# Designing a minibinder against RNA polymerase subunit epsilon

The target is DNA-directed RNA polymerase subunit epsilon from Bacillus subtilis.

Target sequence: MIYKVFYQEKADEVPVREKTDSLYIEGVSERDVRTKLKEKKFNIEFITPVDGAFLEYEQQSENFKVLEL

Starting binder: DLKGLSKGARKRALKRKRRKIARERIKEVIKTATESIIEIIALIKSLKSKLKSGKISSKEEKRELYAIIRATRRLELSLDANFKFIYALLSA

Nothing here was measured in a binding experiment; every structure and outcome is a computed prediction.

1. What does the swap R18N do in the binder's first helix? It comes out ahead of the starting design in the prediction. Neither arginine nor asparagine keeps a steady hold on the target, so the contacts do not explain the gain. This design becomes the reference, the best so far, on which the next trial is built and against which it is judged.

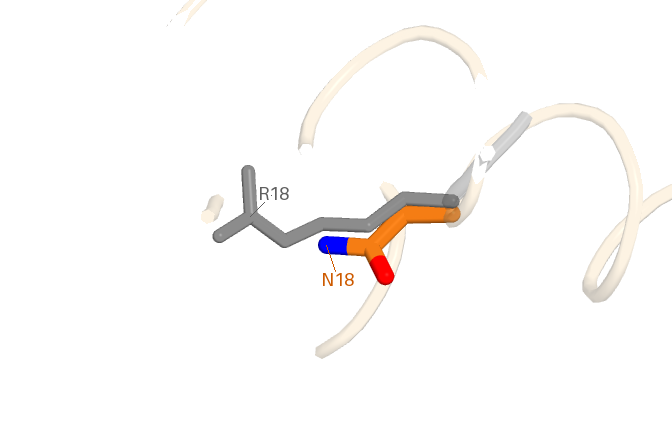
Binder swap R18N, with the old side chain gray and the new one orange; target residues, blue in close-ups, are too distant to appear here. In every panel, a dashed line is a polar contact in that particular model; the text goes by what most predictions agree on, which may be fewer bonds.

2. How does R73Q, in the binder's second helix, fare? The prediction puts it far behind, and R73 stays. The arginine forms a salt bridge with target E45 and a hydrogen bond to target T20, despite lying near the target's positive R17. With glutamine, the binder cannot be placed reliably. A shorter, neutral side chain probably cannot replace that charged anchor.

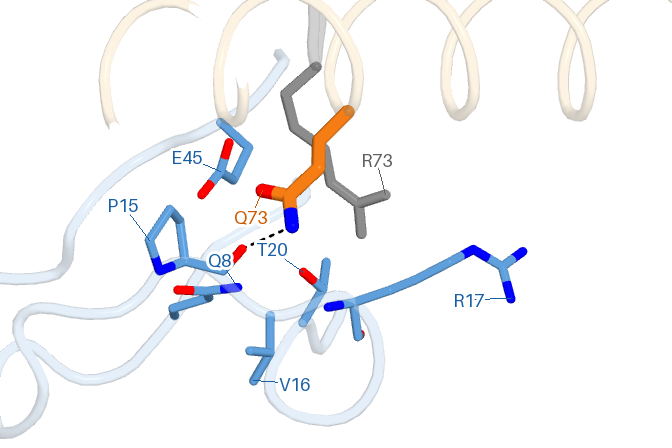
Binder swap R73Q among target P15, R17, T20 and E45.

3. What happens when Y66M, K84L and F85K enter the second helix together? The design falls far behind in the prediction and is dropped. Binder F85 lies against target A53, F54 and Y57; lysine keeps F54 but hydrogen-bonds to target T48 and the P49 backbone. Binder L84 meets target F54 and Y57, and M66 touches target E13 as well as V14. The binder shifts, and its first helix loses target A53 and F54. Putting a charge on a nonpolar patch is a plausible cause, though no swap is isolated.

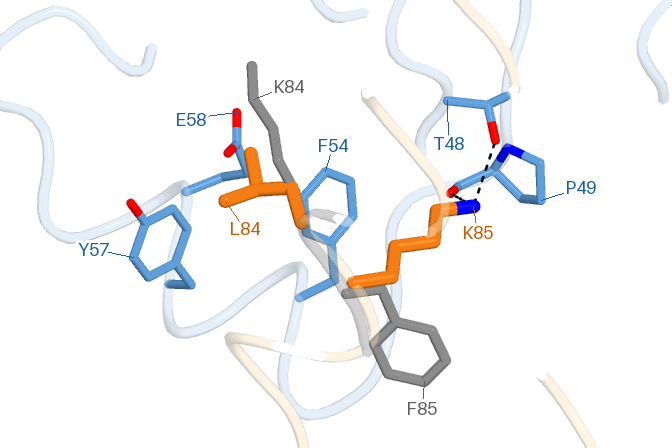
Binder swaps F85K and K84L near target T48, P49, F54 and Y57, with the old binder laid onto the new pose.

4. Does L65F in the second helix make a difference? It comes out about level with the reference in the prediction. Neither leucine nor the larger ring touches the target consistently, which may be why so little changes. The binder keeps L65.

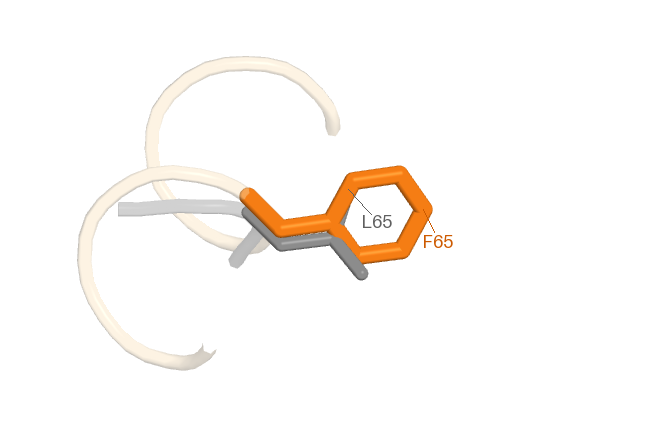
Binder swap L65F, with no target residue near enough to draw.

5. What comes of R25W in the first helix? It lands far behind in the prediction, so R25 remains. Both side chains rest on target F54, but with tryptophan, binder I21 loses target A53. New contacts from binder Y66 to target E13 and from binder E76 to target R17 do not compensate. The rigid ring may fit this spot less well than arginine's long, flexible chain.

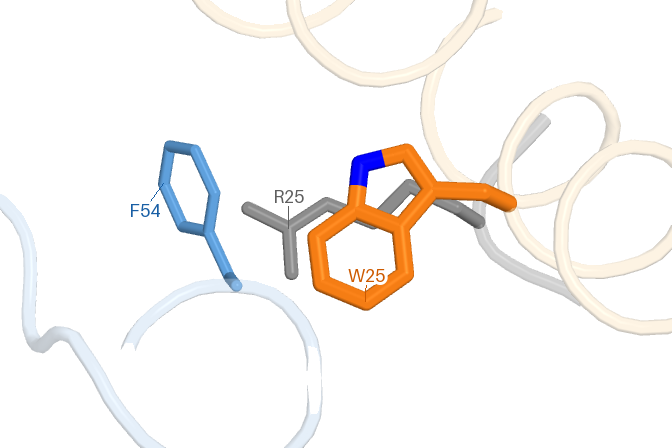
Binder swap R25W beside target F54.

6. How do K45N in the first helix and S58K and A81V in the second work out? Together they come out ahead in the prediction, and all three join the reference. Binder positions 45 and 58 have no lasting target contact before or after. At 81, alanine only grazes target F6 and F54, whereas valine sits against both rings. Its extra methyl groups are the likeliest source of the gain, but it is not tested alone.

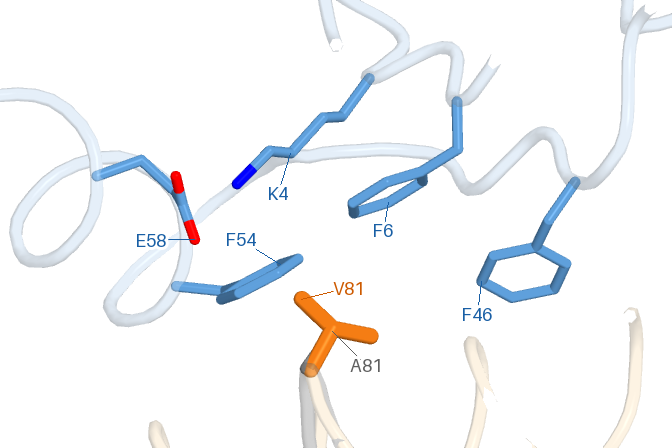
Binder swap A81V facing target F6, F46 and F54.

7. What is the effect of S78F in the second helix? The design edges slightly ahead in the prediction and becomes the reference. Serine already touches target F46, and phenylalanine keeps the same partner. A ring offers more nonpolar surface to an aromatic neighbour, which could account for the small gain.

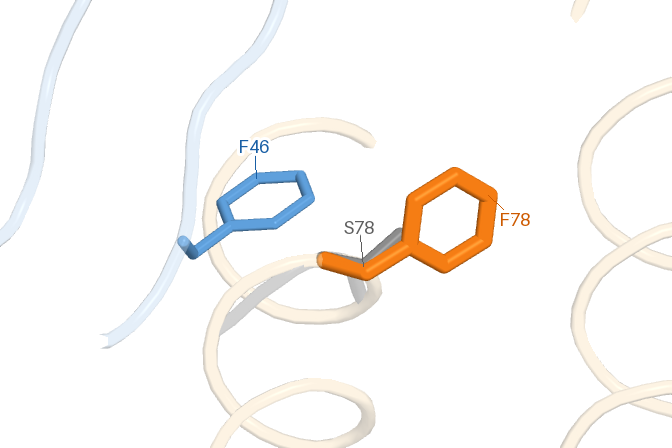
Binder swap S78F next to target F46.

8. Where does F85W, further along that helix, leave the design? It comes out behind in the prediction, and F85 is kept. Tryptophan holds target F54 and Y57, trades A53 for V50 and adds a hydrogen bond to target E58. Meanwhile binder I21 loses target A53, and binder V81 loses target F54. The larger ring seems to gain its contacts at the expense of the surrounding fit.

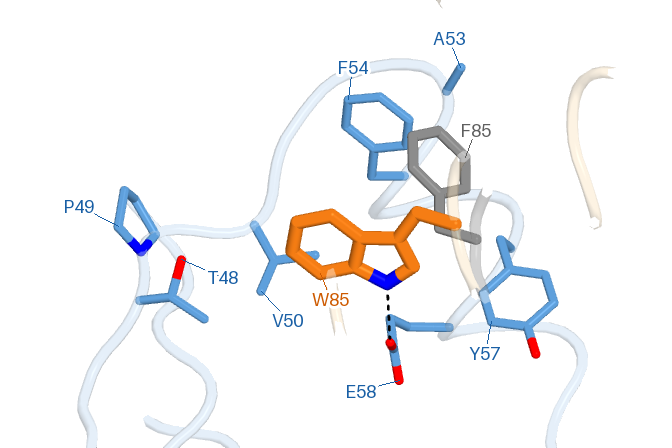
Binder swap F85W among target V50, A53, F54, Y57 and E58.

9. How does R25V compare with the reference? The prediction places it behind, and it is not adopted. Valine gives up the arginine's contact with target F54, probably because it is too short to reach. Binder I21 also parts from target A53, and binder R74 from target F46, so the change extends to both helices.

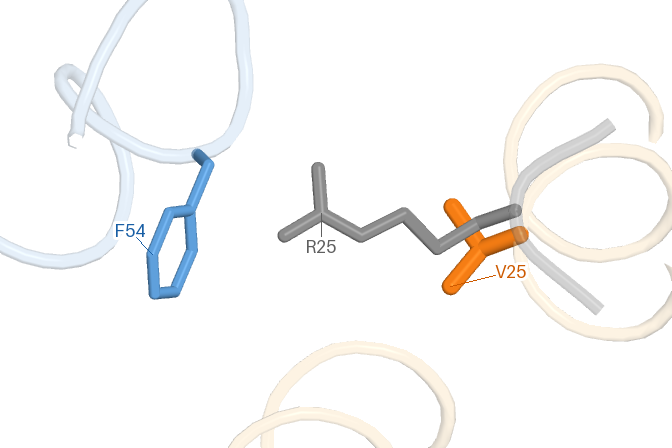
Binder swap R25V with target F54.

10. What follows from V81L? Leucine comes out behind in the prediction, leaving valine in place. It still lies on target F6 and F54 and now reaches target K4, while binder R74 loses target F46. The space by these rings may suit a compact side chain better than a longer one.

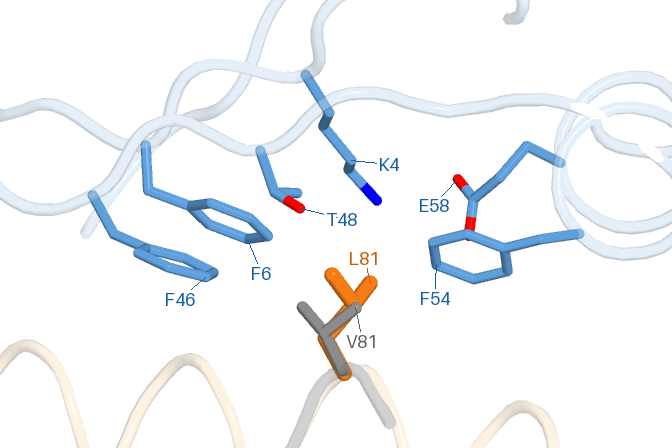
Binder swap V81L near target K4, F6, F46 and F54.

11. What do I21F, R25N and R74M do in combination? They put the design far behind in the prediction, and none is kept. Binder positions 21 and 25 let go of target A53 and F54. In the second helix, methionine only brushes target E45 and F46, where arginine rested on F46. Binder Y66 and R70 gain hydrogen bonds to the target backbone at E13 and I44. Losing the first helix's hold may be the main cost, but the swaps cannot be separated.

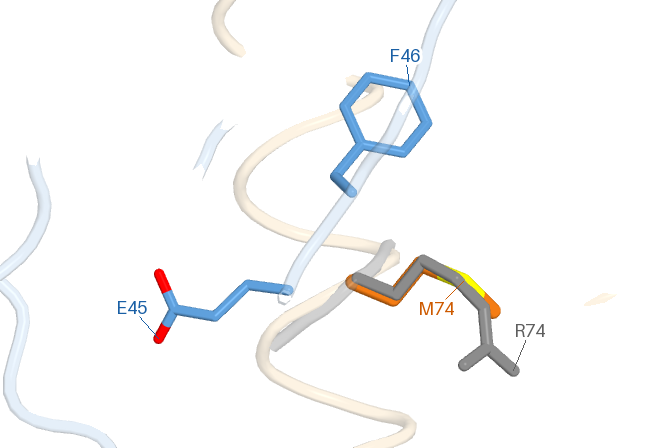
Binder swap R74M beside target E45 and F46.

12. What about I21L in the first helix? The prediction is about even, and the reference retains I21. Isoleucine sits against target A53, while leucine, equal in size but differently branched, scarcely reaches it. Loosening this contact alone appears to cost little.

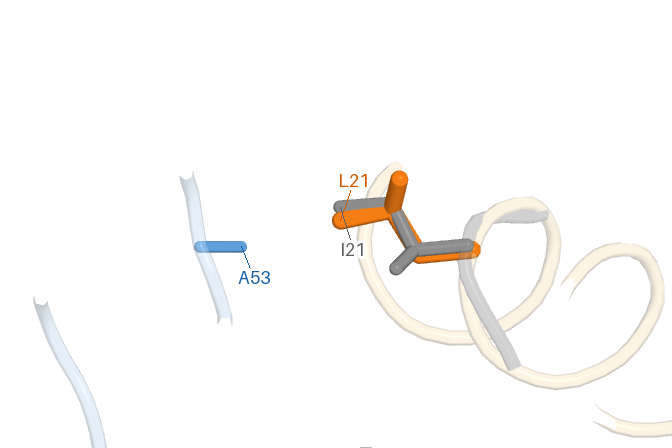
Binder swap I21L next to target A53.

13. How does the binder respond to K15R, N45K and V81T? It finishes about level in the prediction, so the reference stands. Positions 15 and 45, in the first helix, make no stable target contact either way. Threonine touches target F6 and F54 as valine does, and binder K62 gains a salt bridge with target E13. Threonine resembles valine in outline, suggesting that shape matters at 81, though other changes could mask a cost from its hydroxyl.

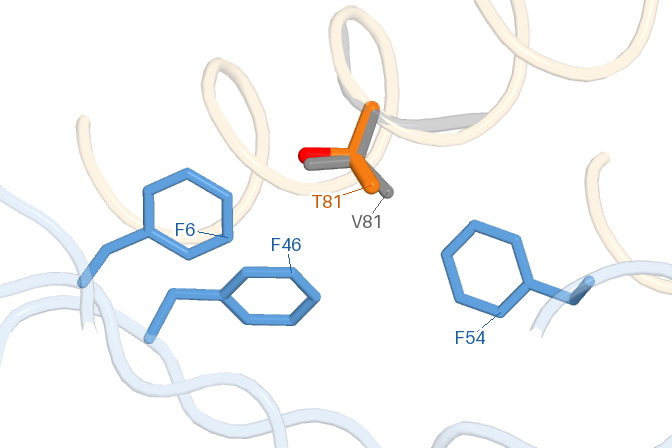
Binder swap V81T facing target F6, F46 and F54.

14. What does V81Y bring? It comes out far behind in the prediction and is discarded. Beyond valine's partners, tyrosine reaches target K4, T48 and E58, hydrogen-bonding to the last. Yet binder I21, R74 and F85 lose target A53, F46 and Y57, respectively. As with leucine, extra bulk here probably disturbs the fit elsewhere.

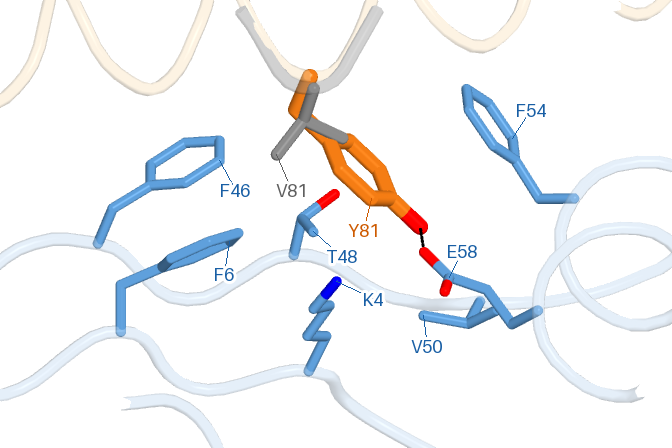
Binder swap V81Y among target K4, F6, T48, F54 and E58.

15. How does Y66M in the second helix fare on its own? It is neither clearly ahead nor behind in the prediction, and Y66 stays. In the current reference, tyrosine has no consistent target partner. Methionine touches target V14, while binder R74 loses target F46. These changes may be minor, or may offset each other.

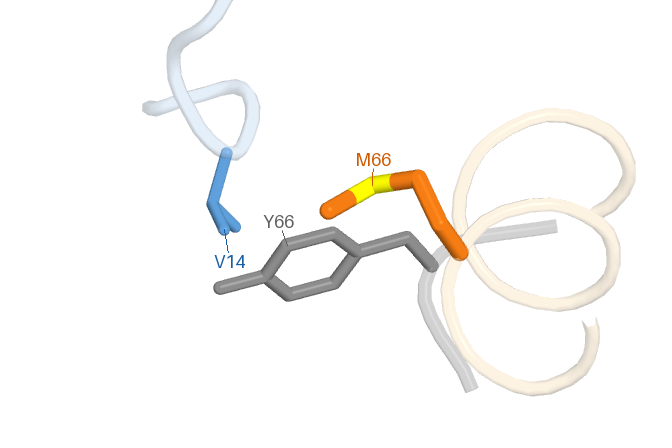
Binder swap Y66M beside target V14.

16. What happens with I21W, E76S and L77R? The prediction leaves this set far behind, and the reference is unchanged. Binder W21 still touches target A53, but in the second helix, serine removes E76's salt bridge with target R17. Arginine at 77 keeps leucine's contacts with target F6, E45 and F46 and forms a salt bridge with E45. Binder R73 loses its hydrogen bond to target T20, and binder R25 leaves target F54. Disrupted charge pairing and a charge beside aromatic rings may both contribute.

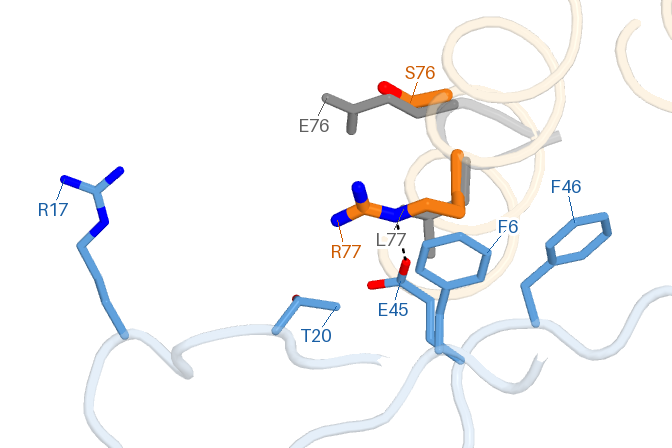
Binder swaps L77R and E76S near target F6, R17, T20, E45 and F46.

17. Where do R73Q, R74H and F85W take the design? It ends far behind in the prediction, and none carries forward. Glutamine hydrogen-bonds to target T20 and E45 but cannot supply arginine's salt bridge. Histidine stays on target F46. Tryptophan again reaches target V50 and E58, as binder I21 and V81 lose target A53 and F54. R73Q and F85W each fall behind alone, so both probably contribute; the role of R74H is unresolved.

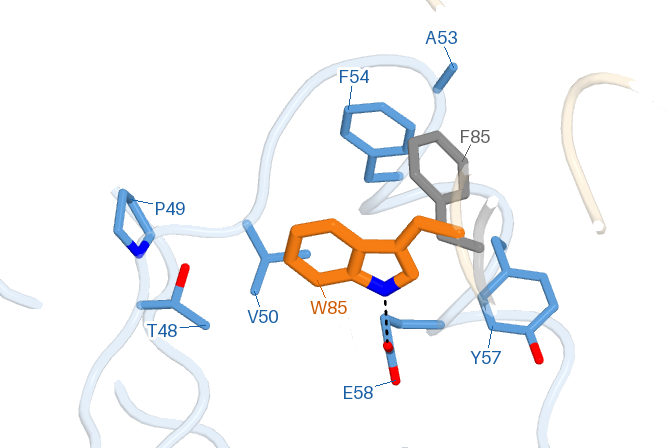
Binder swap F85W with target V50, A53, F54, Y57 and E58.

18. What is the result of E76R, F78S and V81L? Together they trail far behind in the prediction and are set aside. Arginine at 76 loses the salt bridge to target R17, which would be expected to repel it. Binder S78 and L81 keep their positions' aromatic partners, but binder I21 and R74 lose target A53 and F46. The charge reversal is a likely cost, though the other swaps undo a slight gain and repeat an earlier setback.

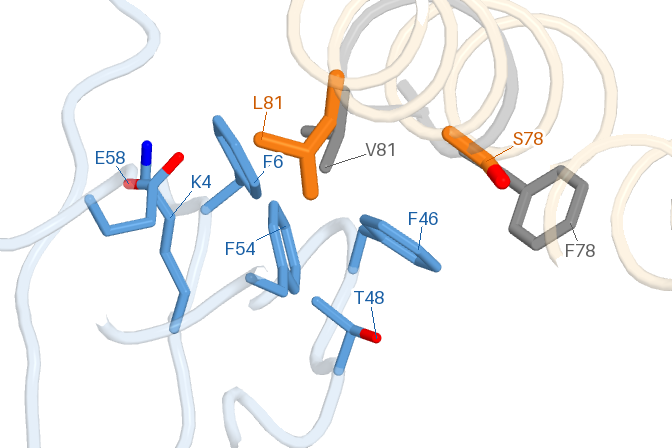
Binder swaps V81L and F78S near target F6, F46 and F54.

19. How do R25F, F78S and V81A perform together? They come out far behind in the prediction and are not kept. No dependable arrangement of the complex emerges, so the new contacts are unknown. In the reference, these positions cover target F54, F46 and F6. Shrinking two side chains while replacing the flexible R25 with a ring may leave that surface poorly matched.

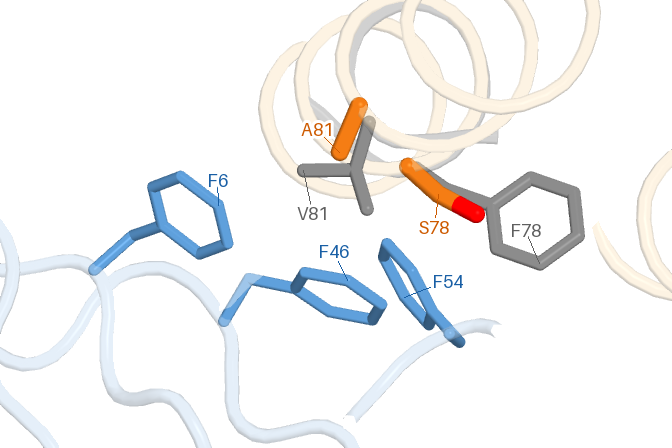
Binder swaps V81A and F78S with target F6, F46 and F54.

The best design overall is the reference from trial 7, carrying R18N, K45N, S58K, S78F and A81V. It comes out far ahead of the start in the prediction, and its interface is modelled with confidence.

Final binder: DLKGLSKGARKRALKRKNRKIARERIKEVIKTATESIIEIIALINSLKSKLKSGKISKKEEKRELYAIIRATRRLELFLDVNFKFIYALLSA

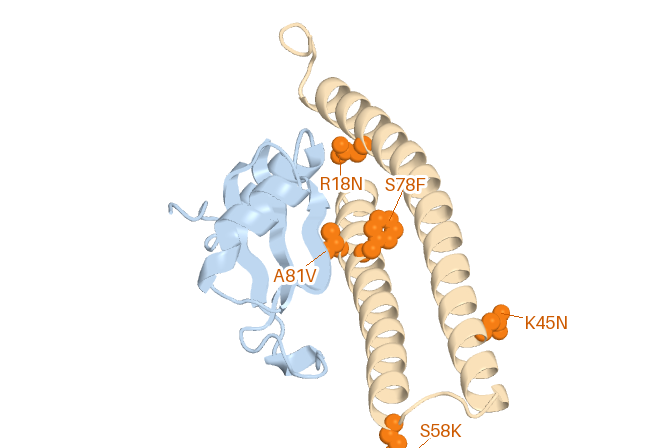
The whole final complex, with the target pale blue, the binder pale orange and side chains that differ from the start as orange spheres.

The predictions favor a binder whose second helix lays fitted nonpolar side chains across the target's aromatic surface. Binder L77 meets target F6 and F46, F78 adds a slight benefit on F46, and binder R74 also rests there. Position 81 suits a small branched residue between target F6 and F54: valine, or perhaps threonine. Binder F85 covers target A53, F54 and Y57, with binder A88 also against Y57.

Beside this patch, the predictions favor complementary charges: arginine at binder 73 for target E45 and T20, and glutamate at binder 76 for target R17. In the first helix, they prefer the long, flexible R25 on target F54 and accept isoleucine or leucine at 21 near target A53.

The swaps to avoid are those that neutralize binder R73, put tryptophan or valine at 25, or enlarge V81 or F85. Positive charges at 76, 77 and 85 also look unfavorable, though they appear only alongside other swaps. In these predictions, reaching additional target residues does not make up for disturbing the existing fit.